Nanobody Substitutions Against a Bacterial Glutathione Peroxidase

The target is glutathione peroxidase from Betaproteobacteria, and the binder is a nanobody.

Target sequence: MGRTSRALQMTLQTKAASAAFLLLISSSVLGAQPAEKNSACPALWQKTFPRLQDDKPQDLCQYGGKVALVVNTASYCGFTSQYEGLEKVYARYQAQGLVVLGFPSNDFGQQEPGNSKQIADFCFNTYGVKFPMFAKTSVTGNAANPLFRELAHQTGSTPRWNFHKYLVDRQGKVVGAFHSETTPEDARLIAAIQKALKAP

Starting nanobody sequence: QVQLVESGGGLVQPGGSLRLSCAASRSILDFVFAGWYRQAPGKERESVASHLVKNFIRYADSVKGRFTISRDNAKNTVYLQMNSLKPEDTAVYYCTTNRPGERPNSWGQGTQVTVSS

Backbone model:
Amino acid sequence: MGRTSRALQMTLQTKAASAAFLLLISSSVLGAQPAEKNSACPALWQKTFPRLQDDKPQDLCQYGGKVALVVNTASYCGFTSQYEGLEKVYARYQAQGLVVLGFPSNDFGQQEPGNSKQIADFCFNTYGVKFPMFAKTSVTGNAANPLFRELAHQTGSTPRWNFHKYLVDRQGKVVGAFHSETTPEDARLIAAIQKALKAP
Amino acid sequence: QVQLVESGGGLVQPGGSLRLSCAASRSILDFVFAGWYRQAPGKERESVASHLVKNFIRYADSVKGRFTISRDNAKNTVYLQMNSLKPEDTAVYYCTTNRPGERPNSWGQGTQVTVSS
């Protein structure tokens, strides 16, 4: 067995190691998901909800780094005119990183009896809502979905009626809770949104 | 706090018609929602017809094309015209409304509709 055969094997192993190193660099970029998950997706957003119009699963991690106004909604509610104000707020602040997230619920007074098609037609076509809406869900009590359970836990404030609002900062921390009577145009809500948008 | 009184129920043969009325104790001009629900024995109450803001109207699939919701603002009255009635339409029919800033709906006492085969 000649020394030449060992040198060729070392050279081939070195070239294979270099190719594996280049593949590892590419895999390291793709394998950054655990660090990206920890740095890019706050625990609050590590949840999946069906989209209202078609039930397509939506990973809420897509909202990481945004300021979010999270609202439970209903079509048959005395506060339903707030859809107009919510859309105006969304349109005004969207370019600065605001998103409005609407969660229809039948929990209060049976004021959302419709199916997903009826809810979508009302909010998207009648009120012209352009912000994300999700499939109907429970938002209070023992049946509350995981997102609303965490929002209530962080604030000590659970929804008591339709159009309760939570404000979430860019790091996924809940920085405000607003009762149904607080309209989207309310000066305190707008000031809280603007403050959250200015923060890094 | 709005008082609602339904009338116009009764016994009718299949294929017949009834017109339900819901008289409100105050103006209906500012109603966010006015509608009809029904409840058959042993079943949950279900939405039948709804008149929402911006003149948006919904019907349950089971009544679409047979029932028509309407309102008379001068009389503070909401109507349900029920045509081509079927035995499965047998229920107590409730009028219900909501106004700006109200939380629970206002409900009437109900009126019985019986469609005998």
């Amino acid at each position: 067995m000649g020394r030449t055969s060992r040198a060729l094997q070392m050279t081939l192993q070195t070239k294979a190691a270099s190719a594996a190193f280049l593949l590892l660099i590419s895999s390291s970029v793709l394998g950054a998901q655990p660090a990206e998950k920890n740095s890019a997706c706050p625990a609050l957003w590590q949840k999946t909800f069906p989209r209202l119009q078609d039930d397509k699963p939506q990973d809420l991690c897509q909202y990481g780094g945004k300021v979010a106004l999270v609202v439970n909604t209903a079509s048959y509610c005395g506060f339903t005119s707030q859809y107009e104000g919510l859309e105006k707020v969304y349109a005004r602040y969207q370019a600065q990183g605001l998103v409005v997230l609407g969660f229809p619920s039948n929990d209060f007074g049976q004021q959302e009896p419709g199916n997903s098609k009826q809810i979508a037609d009302f909010c998207f076509n009648t009120y012209g809502v352009k912000f994300p809406m999700f499939a109907k869900t429970s938002v209070t009590g023992n049946a509350a979905n995981p997102l609303f359970r965490e929002l209530a836990h962080q604030t000590g404030s659970t929804p008591r009626w339709n159009f309760h609002k939570y404000l979430v900062d860019r790091q996924g921390k809940v920085v405000g809770a607003f009762h149904s009577e607080t309209t989207p145009e309310d000066a305190r809500l707008i000031a809280a949104i603007q403050k959250a948008l200015k923060a890094p | 706090q709005v008082q609602l009184v339904e009338s116009g129920g009764g016994l009718v043969q299949p294929g017949g018609s009834l017109r339900l009325s819901c008289a409100a104790s105050r103006s209906i001009l500012d109603f966010v929602f006015a509608g009809w629900y029904r409840q058959a024995p042993g079943k949950e109450r279900e939405s039948v017809a709804s008149h929402l803001v911006k003149n948006f109207i919904r019907y349950a699939d089971s009544v679409k094309g047979r029932f028509t919701i309407s309102r008379d603002n001068a009389k503070n009255t909401v109507y349900l015209q029920m045509n081509s009635l079927k035995p499965e339409d047998t229920a107590v029919y409730y009028c219900t409304t909501n106004r700006p800033g109200e939380r629970p709906n206002s409900w009437g006492q109900g009126t019985q509709v019986t469609v005998s085969s």

The complexes of target and nanobody are computer models, and the binding outcomes are predictions drawn from them; neither has been measured.

1. The first mutant carries F33M, in CDR1 of the binder (residues are numbered sequentially along each chain). It is predicted to bind more tightly than the starting design and becomes the incumbent. Phe33 rests against the target's Tyr76, and Met33 keeps that contact, exchanging a rigid aromatic ring for a flexible, still apolar chain. Elsewhere, the binder's Asn98 loses a side-chain hydrogen bond to the backbone of Tyr76. The listed contacts therefore do not account for the predicted gain; they show only that methionine can take over phenylalanine's place against Tyr76.

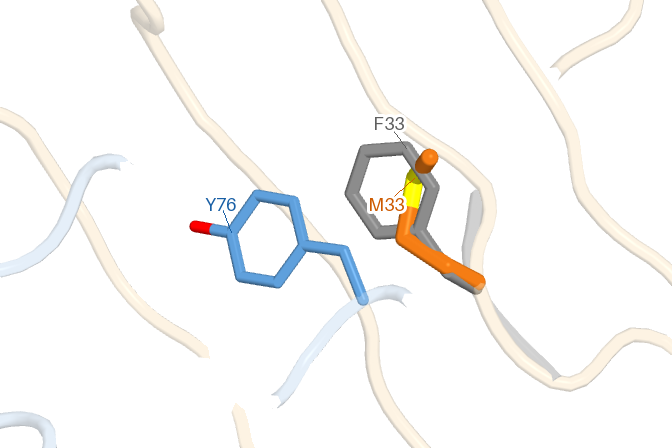
Close-up of F33M beside the target's Tyr76, with the old side chain in gray, the new one in orange and the target's residue in blue. Dashes in these pictures mark polar contacts in a single prediction; some don't hold up in repeat predictions, and the text doesn't count them.

2. The next mutant tests M33G, at the same CDR1 position of the new incumbent. Its predicted affinity is lower, so Met33 stays. Met33 lies against the target's Tyr76, whereas Gly33, with no side chain beyond a hydrogen, makes only slight contact there. The backbones of the binder's Ala34 and Gly35 gain hydrogen bonds to Tyr76, and Leu52 now touches the target's Ser75. Against that, Val32 no longer rests on Gly78, Ser50 loses its hydrogen bond to Tyr76, and Arg58 loses one to Ser75. A likely reason for the predicted loss is the missing apolar bulk against Tyr76, which the new backbone bonds do not seem to offset.

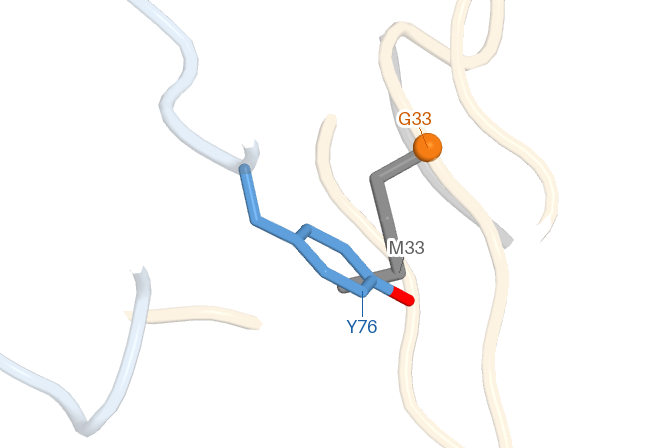
Close-up of M33G beside the target's Tyr76.

3. V53A shortens a side chain in CDR2. The substitution is predicted to be harmless, leaving affinity about level, and the incumbent is kept. Val53 sits against two aromatic residues of the target, Phe122 and Tyr127. Ala53 is still near both, and near Thr80, but touches them only lightly. Around Tyr76, one hydrogen bond replaces another: the binder's Ser47 gains one as Ser50 loses its own. The small change in size may simply be too little to matter here, so this apolar contact looks helpful to the fit without being critical.

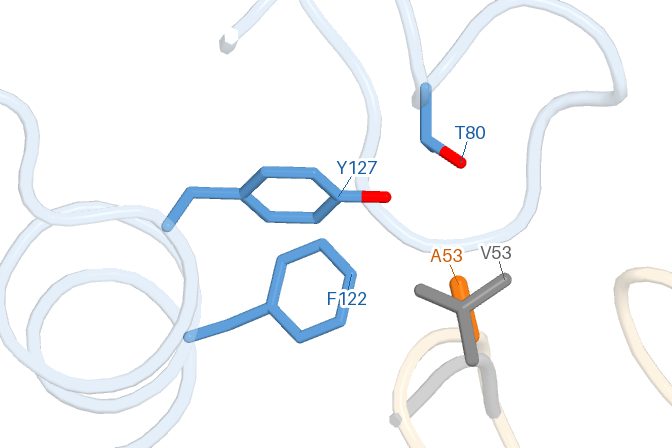
Close-up of V53A near the target's Thr80, Phe122 and Tyr127.

4. K54H changes the neighboring CDR2 residue. This mutant is predicted to bind more weakly than the incumbent, which remains in place. Lys54 lies along the target's Thr126 and Tyr127; His54 keeps Thr126 but gives up Tyr127. Away from the site, Asn98 loses a hydrogen bond to the backbone of the target's Gly78. In the starting model Lys54 also forms a salt bridge with the target's Glu84. Histidine is mostly uncharged at neutral pH, so it is probably a poorer partner for that acidic residue, which would fit the predicted loss.

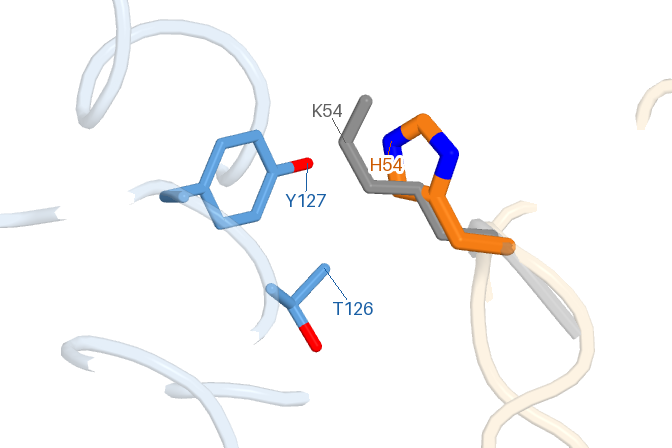
Close-up of K54H near the target's Thr126 and Tyr127.

5. P104R replaces a compact proline in CDR3 with a long, positively charged residue. A predicted gain follows, and the mutant becomes the incumbent, now carrying F33M and P104R. Both Pro104 and Arg104 rest against the target's Trp161. The other changes lie nearby in the binder: the backbone of Arg45 gains a hydrogen bond to Gln110, the side chain of Asn98 gains one to the backbone of Tyr76, and Arg103 settles against Phe79. One plausible reading is that a longer side chain covers the large tryptophan surface better than proline does, though the gained neighboring contacts may matter as much.

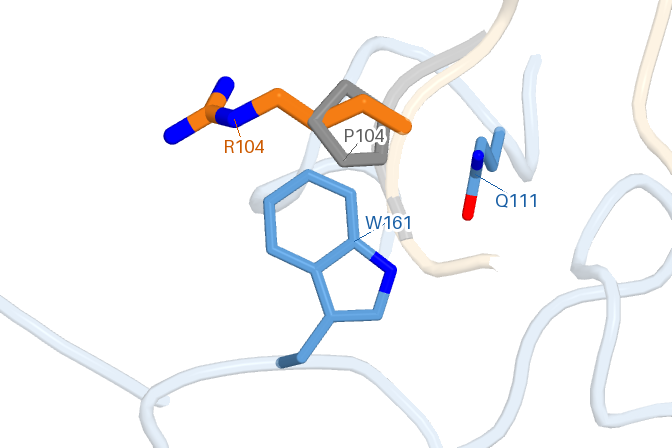
Close-up of P104R near the target's Gln111 and Trp161.

6. L52F puts an aromatic ring in the middle of CDR2. The outcome is a large predicted loss, and the incumbent keeps Leu52. That leucine sits against the target's Tyr76 and Phe122. Phe52 holds both contacts and adds Ser75, so its own position looks no poorer. The damage appears next door: the binder's Val53 loses Phe122 and Tyr127, and the backbone of Arg45 loses its hydrogen bond to Gln110. The inference is that the bulkier ring crowds a space that leucine fills well, at the expense of its neighbors.

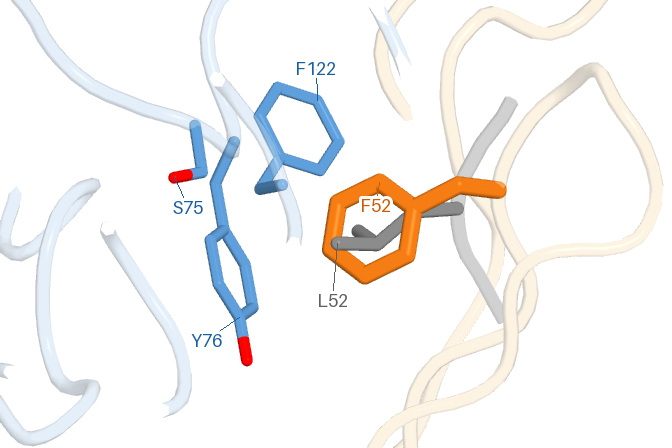
Close-up of L52F near the target's Ser75, Tyr76 and Phe122.

7. L52P tries a small, rigid residue at the same CDR2 position. It too is expected to reduce affinity by a wide margin, and the incumbent is unchanged. Pro52 still meets the target's Tyr76 but loses Phe122. Three other binder residues lose contacts as well: Val32 with Gly78, Tyr37 with Tyr76, and Val53 with Phe122. Two contacts appear, Asn98 against Cys77 and a backbone-to-backbone hydrogen bond between Glu102 and Gly78. Proline is shorter than leucine and restricts the backbone, so it probably can neither fill this apolar spot nor let the loop settle as before.

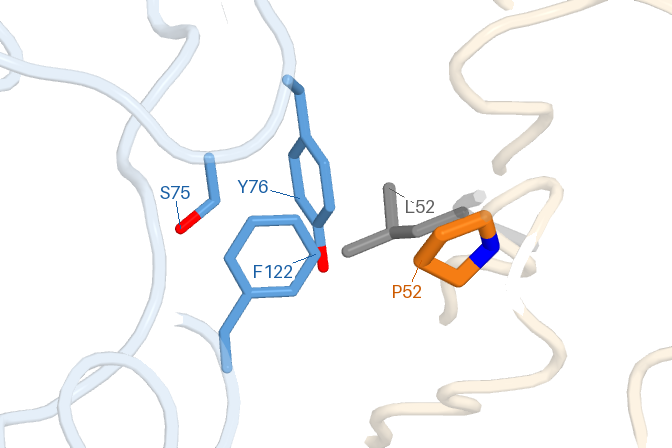
Close-up of L52P near the target's Ser75, Tyr76 and Phe122.

8. Y59F removes a single hydroxyl group near the end of CDR2. Predicted affinity is essentially unmoved, and Tyr59 stays in the incumbent. The residue's link to the target is a hydrogen bond from its backbone to Gln118, and Phe59 makes the same one. Because the side chain takes no part in that bond, losing the hydroxyl would be expected to cost little.

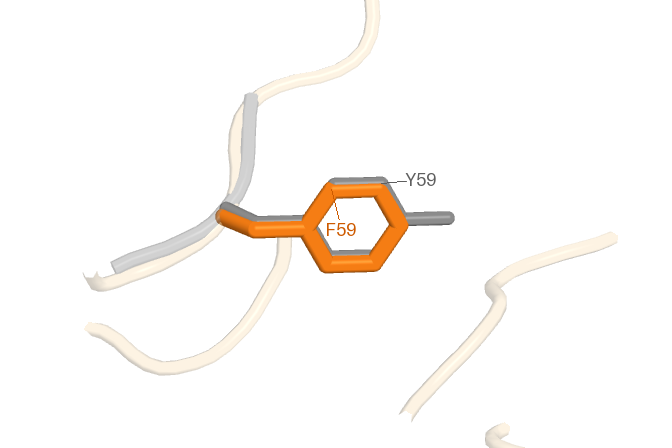
Close-up of Y59F, where no target residue is close enough to be drawn.

9. L52R places a long, charged side chain at the central CDR2 position. The mutant is predicted to be much weaker than the incumbent, which therefore stands. Arg52 actually gains contacts of its own, with hydrogen bonds to both the side chain and the backbone of the target's Ser75, while still touching Tyr76 and Phe122. Meanwhile Tyr37 of the binder loses its contact with Tyr76, Lys54 loses its salt bridge with Glu84, and Arg58 loses a hydrogen bond to Ser75. A charge set among largely apolar contacts is probably costly, and the new hydrogen bonds do not appear to repay it.

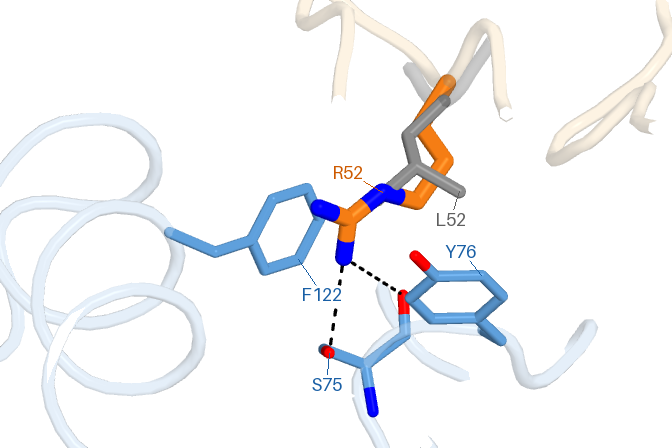
Close-up of L52R near the target's Ser75, Tyr76 and Phe122.

10. N105P alters the far end of CDR3. The substitution is predicted to be harmful, and the incumbent retains Asn105. That asparagine forms a hydrogen bond to the target's Gln111, but Pro105 makes only marginal contact with it. Losses also occur elsewhere in the binder: Tyr37 leaves Tyr76, the salt bridge from Lys54 to Glu84 breaks, and a hydrogen bond from Arg58 to Ser75 goes. Proline's side chain has no polar group with which to replace asparagine's bond, which likely contributes to the predicted loss.

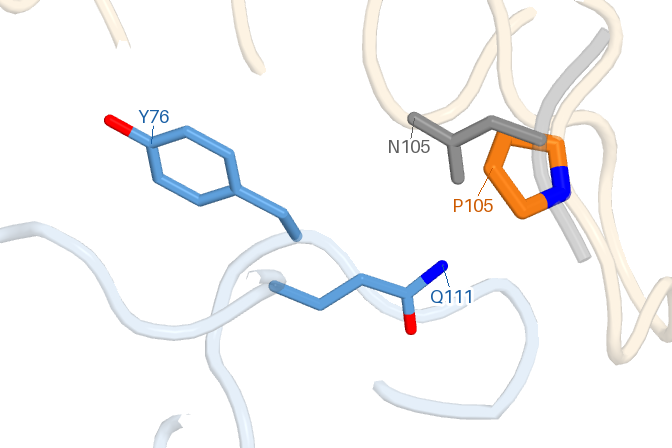
Close-up of N105P near the target's Tyr76 and Gln111.

11. R103K exchanges one positively charged CDR3 residue for another. No real change in affinity is predicted, and the incumbent carries on with Arg103. Every contact of the arginine is reproduced by Lys103: it rests on the target's Phe79 and Trp161, its backbone hydrogen-bonds to Gln111 and Trp161, and its side chain forms a salt bridge with Glu181. Glu102 also gains a backbone-to-backbone hydrogen bond with Gly78. The shared positive charge is the simplest explanation for the level result.

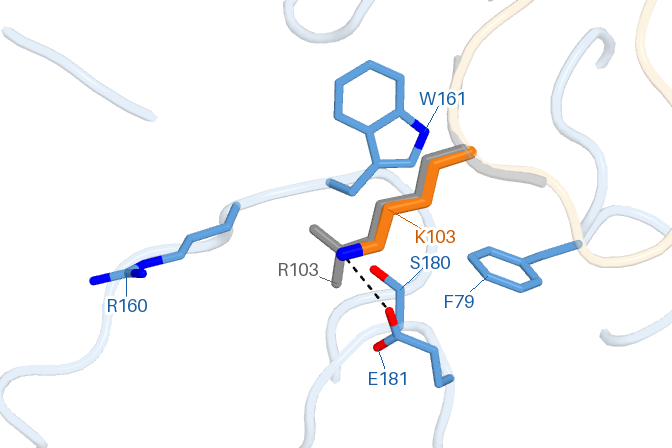
Close-up of R103K near the target's Phe79, Arg160, Trp161, Ser180 and Glu181.

12. G101L adds a sizable apolar side chain in CDR3. The predicted outcome is a tie with the incumbent, which keeps Gly101. The backbone-to-backbone hydrogen bond between residue 101 and the target's Gly78 survives, and Leu101 also reaches Phe79. This extra apolar contact brings no predicted benefit. The position seems to work mainly through its backbone, which either residue can supply.

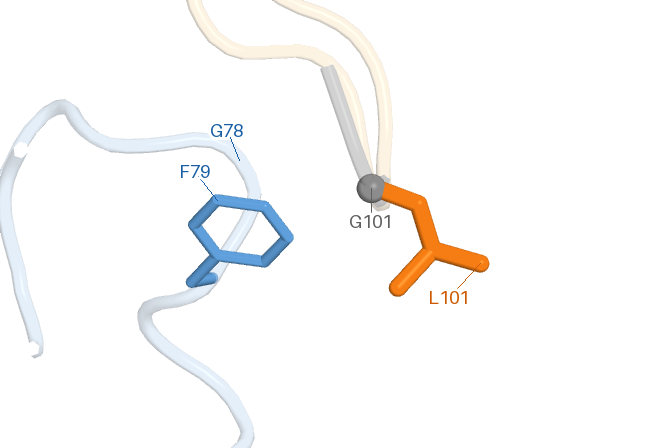
Close-up of G101L near the target's Gly78 and Phe79.

13. R58M swaps a charged CDR2 residue for an apolar one. This mutant is predicted to bind more tightly and becomes the incumbent, carrying F33M, P104R and R58M. On paper Arg58 is well connected: it touches the target's Tyr76 and Gln118, hydrogen-bonds to Ser75 and to the backbone of Gln118, and forms a salt bridge with Glu112. Met58 keeps only the contacts with Tyr76 and Gln118, while Leu52 gains one with Ser75. Contacts alone would suggest the opposite result. Perhaps an uncharged, flexible chain suits the surface of Tyr76 better, sparing the cost of stripping water from a charge, but that remains an inference.

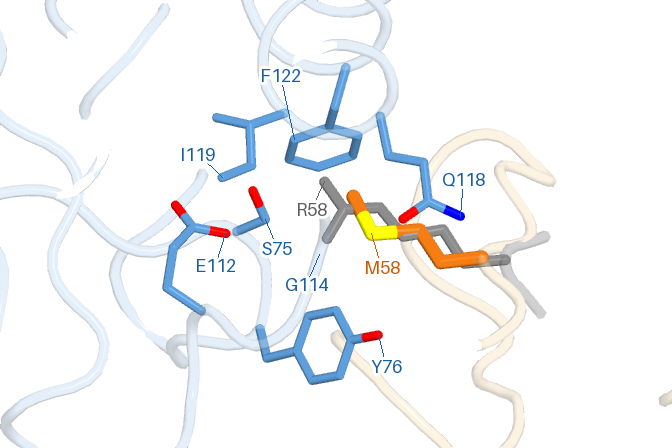
Close-up of R58M near the target's Ser75, Tyr76, Glu112, Gly114, Gln118, Ile119 and Phe122.

14. R99S trims a long, charged CDR3 residue to a small polar one. It is predicted to be harmless, with affinity about the same, and the incumbent is retained. Both Arg99 and Ser99 have only a glancing contact with the target's Gly78. Ser50 of the binder loses its hydrogen bond to Tyr76, without a visible penalty in the prediction. With so little contact at position 99, its size and charge would be expected to matter little.

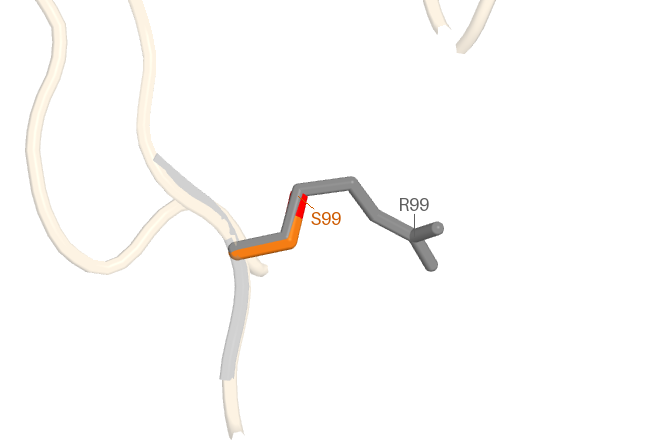
Close-up of R99S, where no target residue is close enough to be drawn.

15. R104M returns to the CDR3 position changed earlier by P104R. Predicted affinity holds steady, so Arg104 remains in the incumbent. Arg104 and Met104 both lie against the target's Trp161, and no other contact changes. Since methionine has no charge, the positive charge of arginine is probably not essential here; a long side chain over the tryptophan may be what counts.

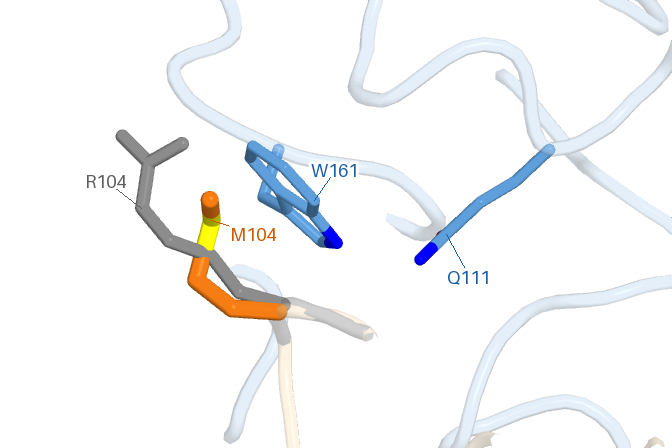
Close-up of R104M near the target's Gln111 and Trp161.

16. E102L turns an acidic CDR3 residue into an apolar one. The mutant and the incumbent are predicted to bind about equally well, and Glu102 is kept. Either side chain has just a faint contact with the target's Gly78, and nothing else shifts. A residue so lightly engaged gives the change in charge little to act on.

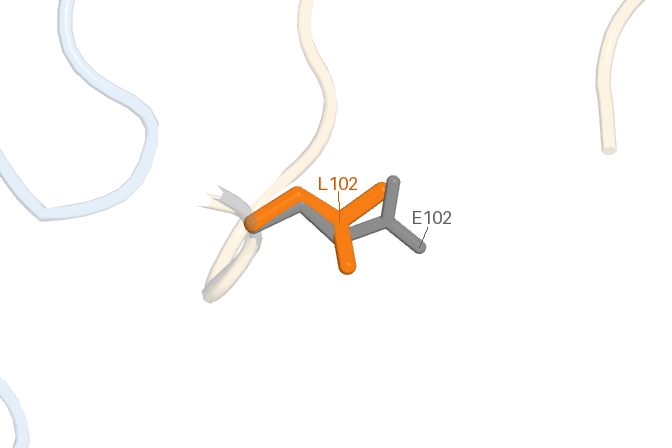
Close-up of E102L, where no target residue is close enough to be drawn.

17. P100L replaces a CDR3 proline with a larger, more flexible residue. Neither a gain nor a loss is predicted, and the incumbent stays as it is. Pro100 brushes the target's Gly78; Leu100 does the same and comes near Ser81. Glu102 also gains a backbone-to-backbone hydrogen bond with Gly78. These additions are evidently too minor to shift the prediction, as might be expected at the margin of the interface.

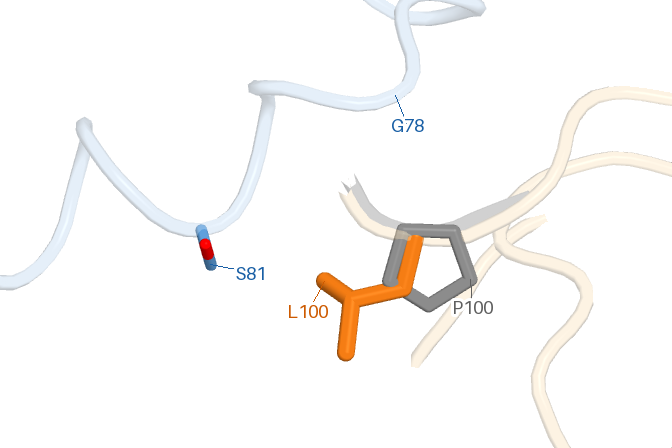
Close-up of P100L near the target's Gly78 and Ser81.

18. F56M exchanges an aromatic CDR2 residue for a flexible apolar one. Predicted affinity is again about equal to the incumbent's, and Phe56 is retained. Met56 preserves both contacts of the phenylalanine, with the target's Asp121 and Phe122. Ser50 loses its hydrogen bond to Tyr76, and Leu52 loses its contact with Ser75, yet neither loss registers in the outcome. An aromatic ring is apparently not required here, provided a good-sized apolar side chain remains.

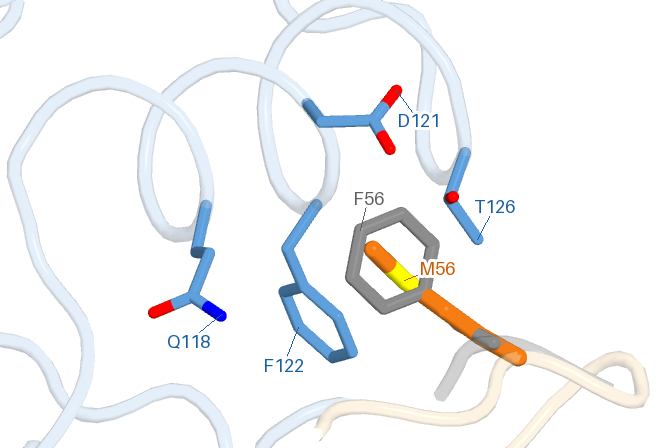
Close-up of F56M near the target's Gln118, Asp121, Phe122 and Thr126.

The best design overall is the incumbent carrying F33M, P104R and R58M, with a large predicted gain over the starting nanobody.

Final nanobody sequence: QVQLVESGGGLVQPGGSLRLSCAASRSILDFVMAGWYRQAPGKERESVASHLVKNFIMYADSVKGRFTISRDNAKNTVYLQMNSLKPEDTAVYYCTTNRPGERRNSWGQGTQVTVSS

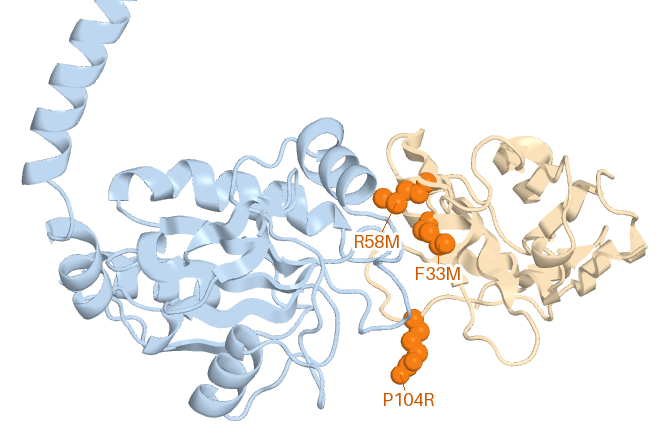
The whole final complex, with the target in pale blue, the binder in pale orange, and the side chains that differ from the start as orange spheres.

What this target wants from a binder, as far as the predictions show, is an apolar center with selected polar contacts around it. The target's Tyr76 is the hub, met by the binder's positions 33, 52 and 58. The predictions favor methionine at 33, where glycine is too small, and methionine over arginine at 58, even though arginine makes more polar contacts. Position 52 is the most sensitive one tested: leucine is favored, while a bulky ring, a proline or a charge should be avoided. Beside it, positions 53 and 56 need only apolar contact with Phe122, and they tolerate alanine and methionine respectively.

At the edges, lysine is favored over histidine at 54, near Glu84 and Tyr127, and asparagine over proline at 105, facing Gln111. Position 103 calls for a positive charge near Glu181, since arginine and lysine perform alike. Position 104 favors a long side chain over Trp161, whether charged or not. Positions 99, 100 and 102 barely engage the target and accept varied residues, while 101 appears to contribute chiefly through its backbone. The broader lesson is that adding contacts does not by itself raise predicted affinity: a new side chain must also leave its neighbors' contacts intact.